# Fitting a minibinder to an antitoxin's helical face

A tyrosine stands out on the helical face of this target, offering a broad aromatic ring for a binder's side chains to lie against. The target is an antitoxin epsilon/PezA domain-containing protein from Selenomonas, possibly just one domain of it.

Target sequence: MIPYEVIEAKEILHEGIAELLADVNRIKERMGIDRYDTVQPISLVQQNLRVTLHNILGDSYNTMEDIQRLRQTFENARTYIRELETNHAG

Starting minibinder, 94 residues: SELVEVLEEILEEIDEEEDDFEEDDRGPRESVEELREALEELIEEIEEEGEVSEESISEVLKLLFELNWYFAAFPGITELVNKAWKVINRIISQ

Here is the predicted structure of the unmutated complex.
């Protein structure tokens, strides 16, 4: 039985990643980067987020420690994307 | 510089964690070794040119993506990846 707090944390993290992924294509468009690009830094981060989102769905991540490690990866990627957005918007 | 000091600390942690991988492993060890080399190249760019190229950042990001595959089996990889992320974010914020 998976603890309720782990299930809730997976849900929250999953929603956060999905929300950021929805923003990434808009951000790539503003940067002039093709949405199907696979080599620019933001595209590599986008792929990292997709892998992280997939990992949350896996049954190997059943402890708060596992979720916290994935959450840290998401937060780092979000920070990178927000810094790119800020630097480009100038 | 402060950034170089942080990078050197990460390289030391990689050396310590590589010992943990030597007993069981062929996959994450190779990718971790490549990450070490990519970070050493960042140090050289900072010291010689004072700036980091987009190509060097992309190389590190590519390796972080590859290492993500090992998170479930190797928790130490997760911590290493997150530390490398902090360096990348510090570079871009400057």
């Amino acid at each position: 039985m998976i603890p309720y707090e782990v299930i809730e944390a997976k849900e929250i993290l999953h929603e956060g990643i999905a929300e950021l992924l929805a923003d990434v294509n808009r951000i790539k468009e503003r940067m002039g980067i093709d949405r199907y690009d696979t080599v620019q830094p933001i595209s590599l981060v986008q792929q990292n987020l997709r892998v992280t989102l997939h990992n949350i769905l896996g049954d190997s991540y059943n402890t708060m420690e596992d979720i916290q490690r994935l959450r840290q990866t998401f937060e780092n990627a979000r920070t990178y994307i927000r810094e790119l957005e800020t630097n480009h918007a100038g | 510089s402060e950034l170089v000091e942080v990078l050197e600390e990460i390289l030391e942690e990689i050396d310590e964690e590589e010992d943990d991988f030597e007993e069981d492993d062929r996959g994450p060890r190779e990718s971790v070794e490549e990450l070490r080399e990519a970070l050493e190249e960042l140090i050289e760019e900072i010291e010689e040119e004072g700036e980091v190229s987009e190509e060097s950042i992309s190389e590190v990001l590519k390796l972080l993506f590859e290492l993500n595959w090992y998170f479930a089996a190797f928790p130490g990889i997760t911590e290493l990846v997150n530390k490398a992320w902090k360096v990348i974010n510090r570079i871009i914020s400057q």

Structures and outcomes are computed, not measured: each mutation's effect is inferred from how a structure prediction model rates the interface.

The binder starts with helices 3 and 4 across a site that includes the target's P41, Y61, R69 and that tyrosine, Y80. Each step mutates the template, meaning the best design so far, and only a variant that outscores it is carried forward.

## Helix 4 and positions beside the interface

What does N89->R do on helix 4? It is predicted to impair binding severely. The asparagine hydrogen-bonds to the target's backbone at N76 and Y80 and rests against T79 and Y80, whereas the arginine variant cannot be placed reliably. A short amide probably suits a space that a long, charged side chain does not.

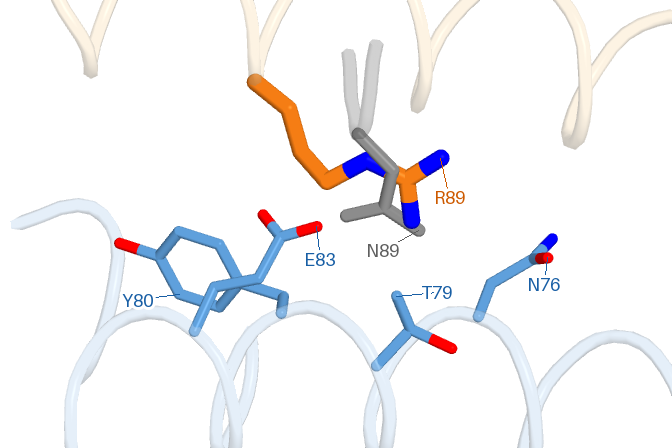
N89->R near target N76, T79, Y80 and E83, with the old side chain gray, the new one orange and target residues blue. These views use one predicted model apiece and draw its polar contacts as dashes; the description keeps to bonds found in a majority of the models.

How does W69->F/K86->A, on helices 3 and 4, fare? It scores above the template and replaces it. Neither new side chain makes steady contact, and of the old pair only K86 grazes the target, at N76. The binder shifts, however: its I57 meets target P41, its S58 bonds to the backbone of target V39, its F65 trades target Q47 for V45, and its L61 leaves target L44 and V45. This reseating may explain the gain, which cannot be assigned to either mutation.

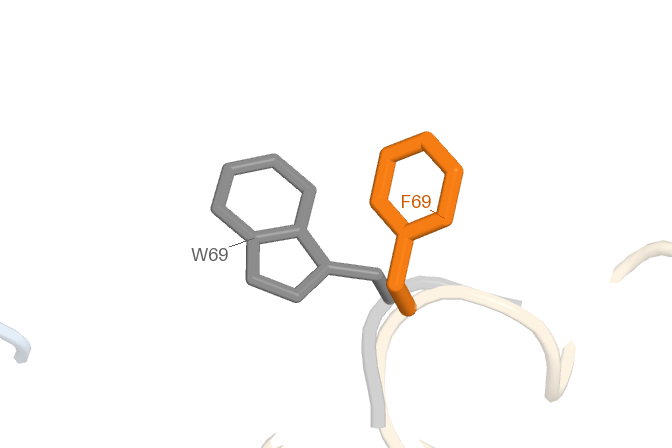
W69->F, with the old binder laid onto the new pose and no target residue close enough to draw.

What follows from I92->V, near the end of helix 4? Predicted affinity rises, and valine joins the template. Both side chains touch target Y80, E83 and L84, and the binder's backbone keeps its hydrogen bond to target N87. The smaller residue may fit more comfortably, but the unchanged contacts do not explain the gain.

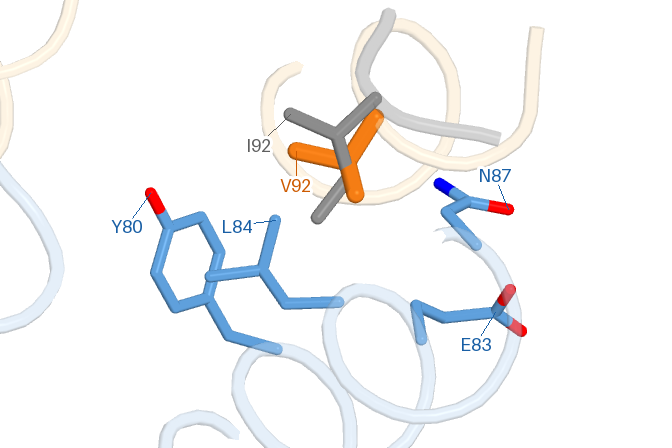
I92->V beside target Y80, E83, L84 and N87.

## Along helix 3

Does E54->F/F71->A change the picture? The modelled interface deteriorates sharply. E54 lies against target P41, which F54 only brushes, and alanine loses the contact F71 makes with target R69. Hydrogen bonds to target V39 and T73 also disappear, as does contact with L84. Both ends of the helix seem to loosen, and either mutation could be responsible.

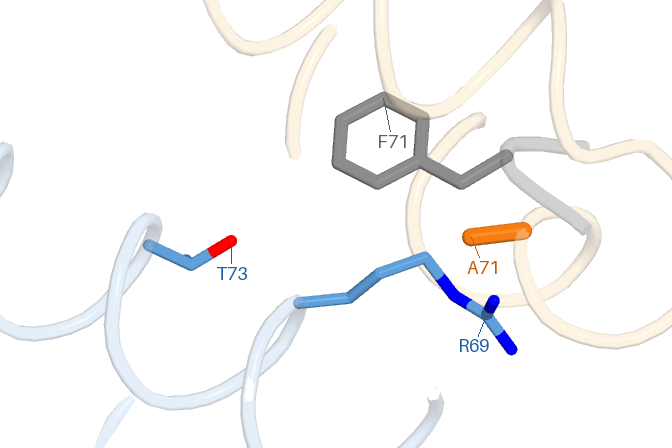
F71->A with target R69 and T73.

What happens with L61->Q, midway along the helix? Predicted affinity falls steeply. Leucine sits against target P41, while glutamine leaves the binder without a dependable pose. The likely cost is putting a polar amide against a nonpolar surface.

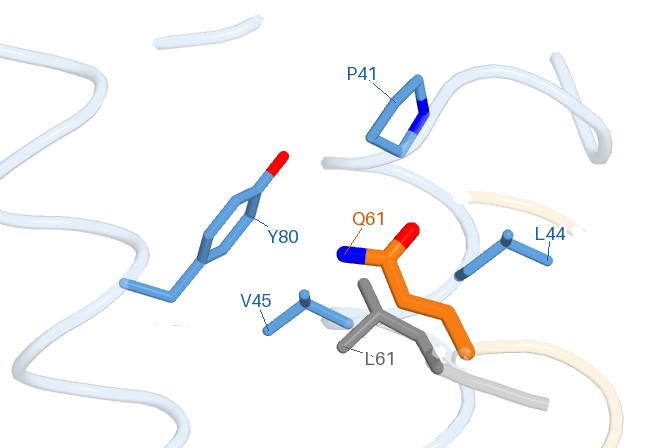
L61->Q among target P41, L44, V45 and Y80.

And N68->Q/I88->F, which enlarges a residue on each contacting helix? The pair scores below the template. Position 68 exchanges its hydrogen bond to target T73 for bonds to N48 and T52, while F88 merely skims the target Y80 that isoleucine rests on. Binder F65 gains contact with target L44, and binder N82 bonds to T73. Poorer packing at Y80 may outweigh these additions, though the two mutations are not separated.

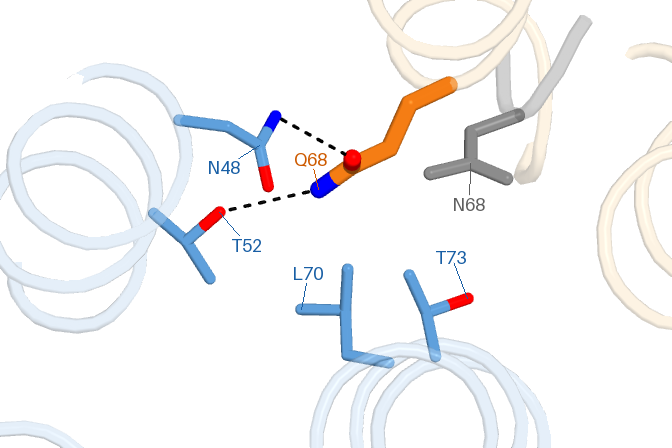
N68->Q with target N48, T52, L70 and T73.

How does the binder take I57->V, the removal of one carbon? It is predicted to diminish binding. Isoleucine reaches target P41, but valine has only a glancing contact with target Y80, and binder N68 loses its bond to target T73. The extra reach appears useful in this pose.

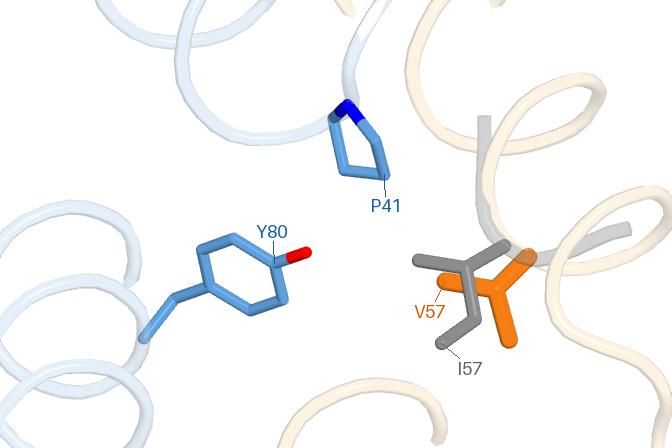
I57->V near target P41 and Y80.

## Across the two contacting helices

What comes of N82->Y on helix 4? The variant scores far below the template. Asparagine hydrogen-bonds to target N76, and with tyrosine no convincing complex emerges. The ring is probably too bulky for this polar spot.

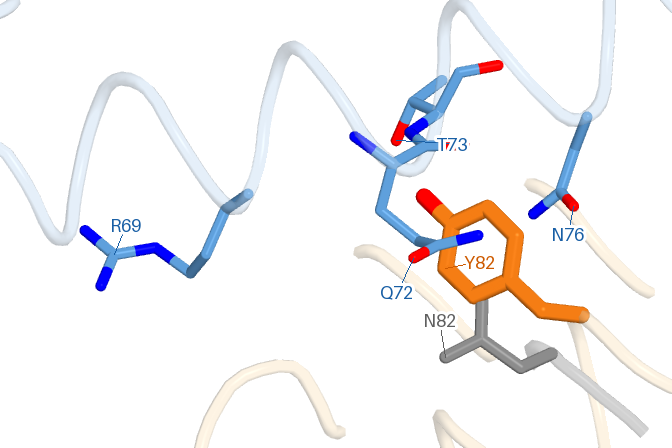
N82->Y, laid onto the earlier design's pose, with target R69, Q72, T73 and N76.

What about L61->T on helix 3? This mutation is predicted to impair binding greatly. Leucine's contact with target P41 gives way to an uncertain placement of the whole binder. Threonine and glutamine differ in shape but are both more polar than leucine, suggesting a need for hydrophobic bulk here.

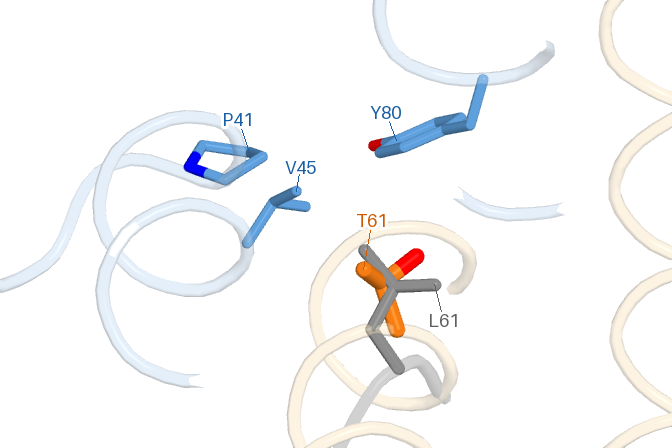
L61->T near target P41, V45 and Y80.

Where does K62->M/N82->H, spanning both helices, land? Far below the template. K62 lies along target L44, which methionine hardly reaches. Histidine keeps the hydrogen bond to target N76, but binder V92 loses target E83. A ring at 82 may again fit poorly, although the weaker contact at 62 could equally be the cause.

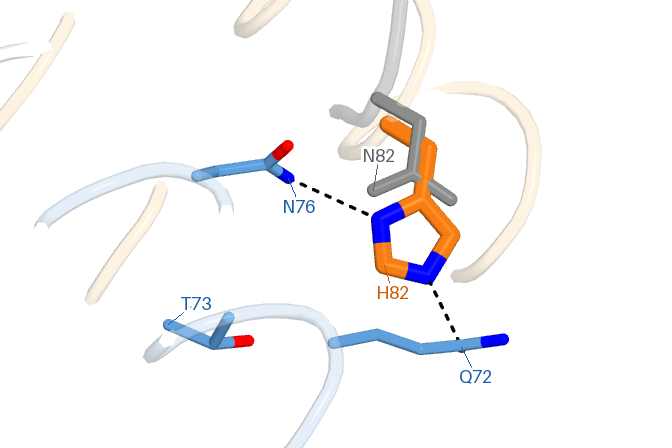
N82->H beside target Q72, T73 and N76.

How does V92->S play out at the end of helix 4? Predicted affinity falls. Serine retains contact with target Y80 and the backbone-mediated bond to N87, but gives up E83 and L84. Elsewhere, binder F65 gains target L44 and binder N68 loses its bond to target T73. Taken with the isoleucine result, this suggests that position 92 suits a compact nonpolar side chain.

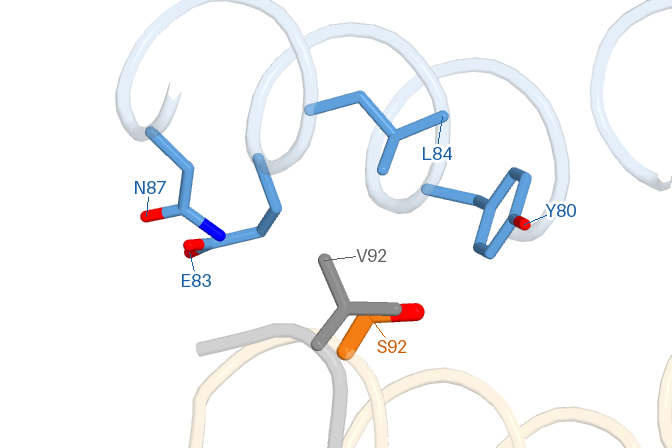
V92->S with target Y80, E83, L84 and N87.

What is the effect of W85->L, in the middle of helix 4? The modelled interface deteriorates drastically. Tryptophan covers target N76, A77 and Y80, and the leucine variant finds no reliable pose. Leucine is hydrophobic too, so the breadth of the indole ring is probably what counts.

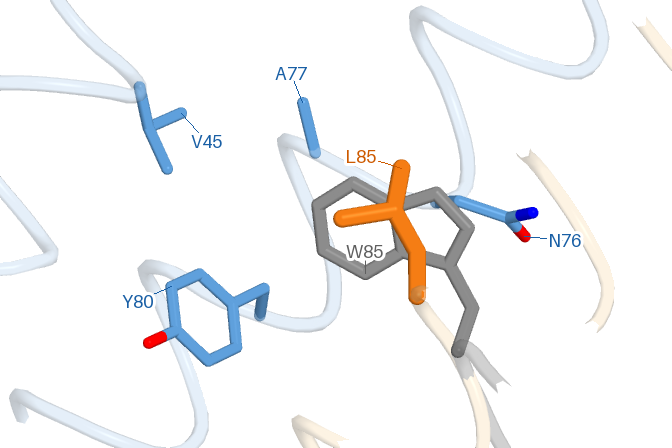
W85->L facing target V45, N76, A77 and Y80.

What does S58->L bring to helix 3? It is predicted to boost binding, and the variant becomes the template. Serine's hydrogen bond to the backbone of target V39 goes, while leucine stays against target P41 as binder E54, I57 and L61 leave it. Binder F65 gains target L44, and binder N68 bonds to target N48 and T52. Leucine may cover the proline well enough to let the helix settle differently.

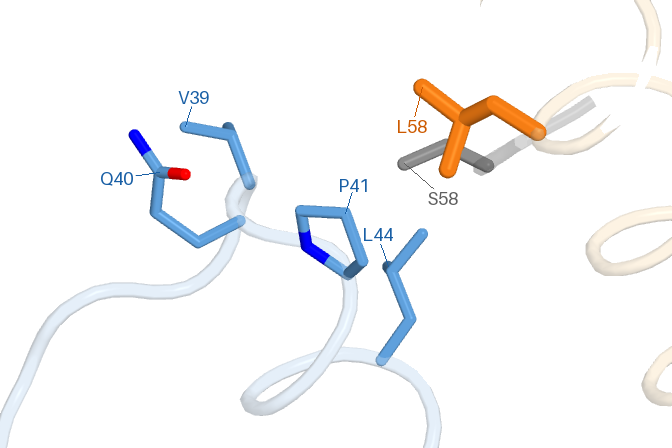
S58->L beside target V39, Q40, P41 and L44.

## Around the target's Y80

How does this template respond to I88->A on helix 4? Predicted affinity drops sharply. Isoleucine leans on target Y80, and with alanine the binder's position becomes uncertain. A lone methyl group is presumably too short to reach the ring.

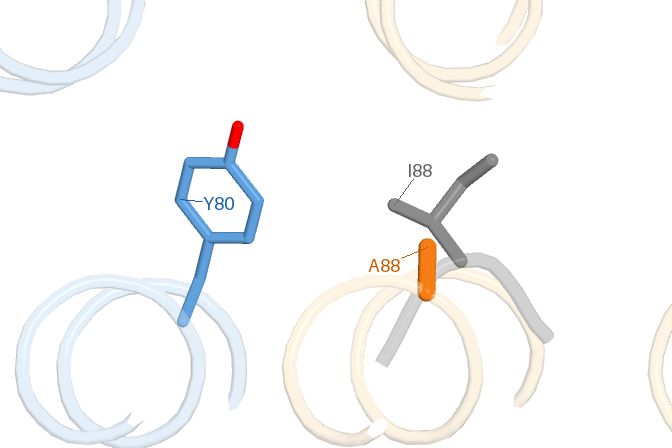
I88->A, laid onto the earlier design's pose, with target Y80.

What does L61->Q do now that leucine occupies position 58? It again scores far below the template. L61 now rests on target Y80 instead of P41, yet glutamine still yields no trustworthy pose. The preference for a nonpolar residue appears to survive the change of partner.

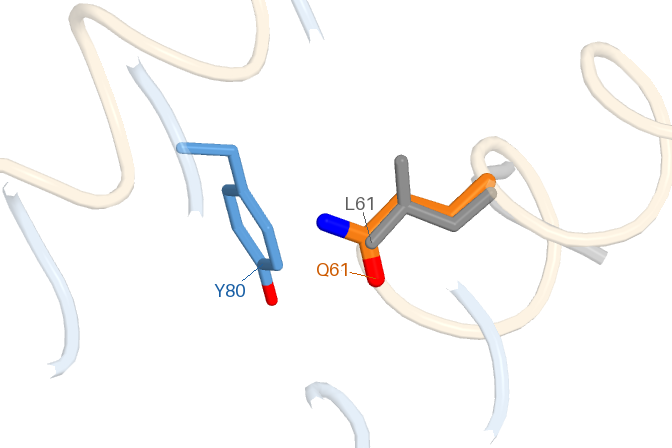
L61->Q, laid onto the earlier design's pose, near target Y80.

## The Y61 and R69 edge, and the binder's helix 2

How does F71->H/S93->E, at the ends of helices 3 and 4, compare? It is predicted to diminish binding severely. F71 only brushes target Y61, L70 and T73, and S93 grazes target E83, yet the variant cannot be docked with confidence. Histidine may be too polar, or glutamate may repel E83; this step cannot distinguish the two.

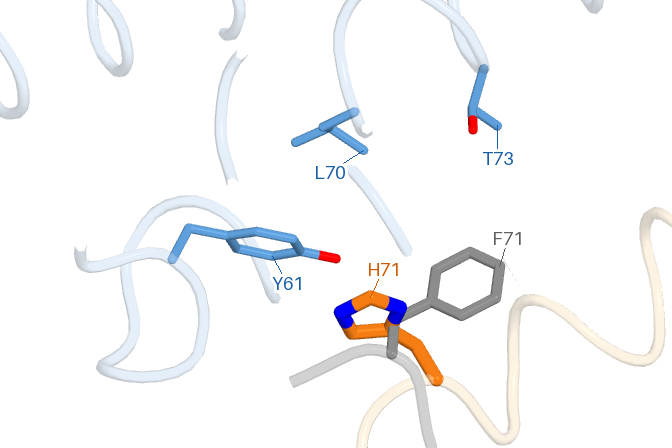
F71->H with target Y61, L70 and T73.

What of P28->V, over on helix 2? The modelled interface deteriorates greatly. Neither residue holds a contact with the target, though binder F69 gains target V51 and binder P75 loses target R69. These changes hardly explain so large an effect, so proline may be helping to shape the binder's own fold.

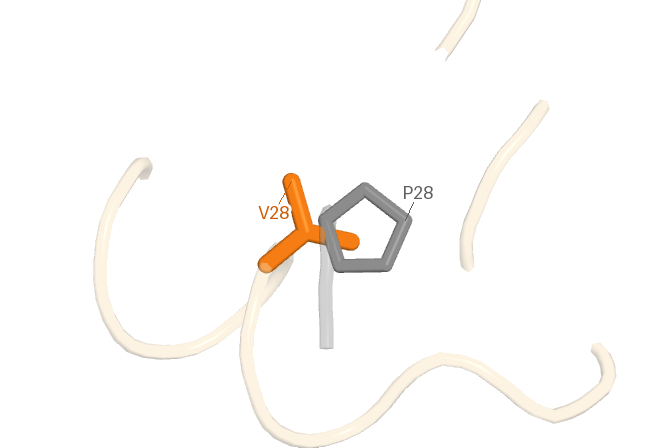
P28->V, with no target residue close enough to draw.

What results from A72->N at the end of helix 3? Predicted affinity falls a long way. Both residues touch target Y61, but binder P75 and E79 lose their contacts with target R69. The larger side chain may push the start of helix 4 away.

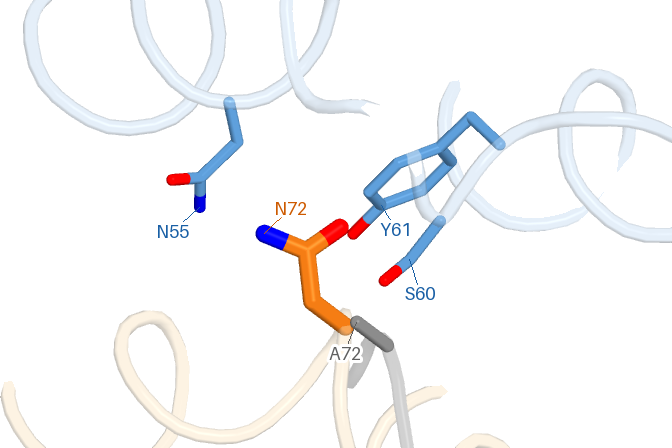
A72->N near target N55, S60 and Y61.

## The whole interface

The best design carries S58->L/W69->F/K86->A/I92->V and scores far above the start.

Its sequence: SELVEVLEEILEEIDEEEDDFEEDDRGPRESVEELREALEELIEEIEEEGEVSEESILEVLKLLFELNFYFAAFPGITELVNKAWAVINRIVSQ

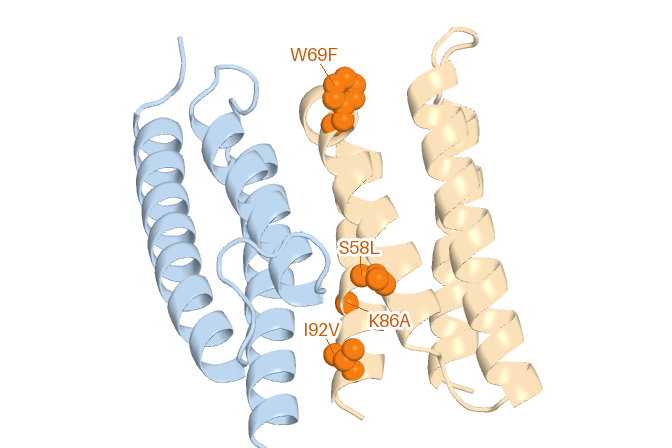
The final complex, with the target pale blue, the binder pale orange and side chains that differ from the start as orange spheres.

What, then, does this target want from a binder? The predictions favor nonpolar cover around target Y80: leucine at binder position 61, isoleucine at 88 and a compact valine at 92, with a broad tryptophan at 85 over neighboring target N76 and A77. They also favor leucine at 58 against target P41. Binder F65 covers target L44, V45 and N48, although no step tests it.

At the polar contacts, the favored design uses short amides: binder N82 bonds to target R69, T73 and N76, binder N89 to the backbone of target N76, and binder N68 to target N48 and T52. A small alanine at 72 suits target Y61, while binder P75, T78 and E79 gather around target R69, with E79 forming a salt bridge.

The predictions argue against polar residues at 61 or 92, smaller ones at 85 or 88, and bulkier ones at 72, 82 or 89. Keeping K62, N68 and F71 is prudent, though that evidence comes only from paired mutations. They also favor keeping P28, even though it makes no steady contact with the target.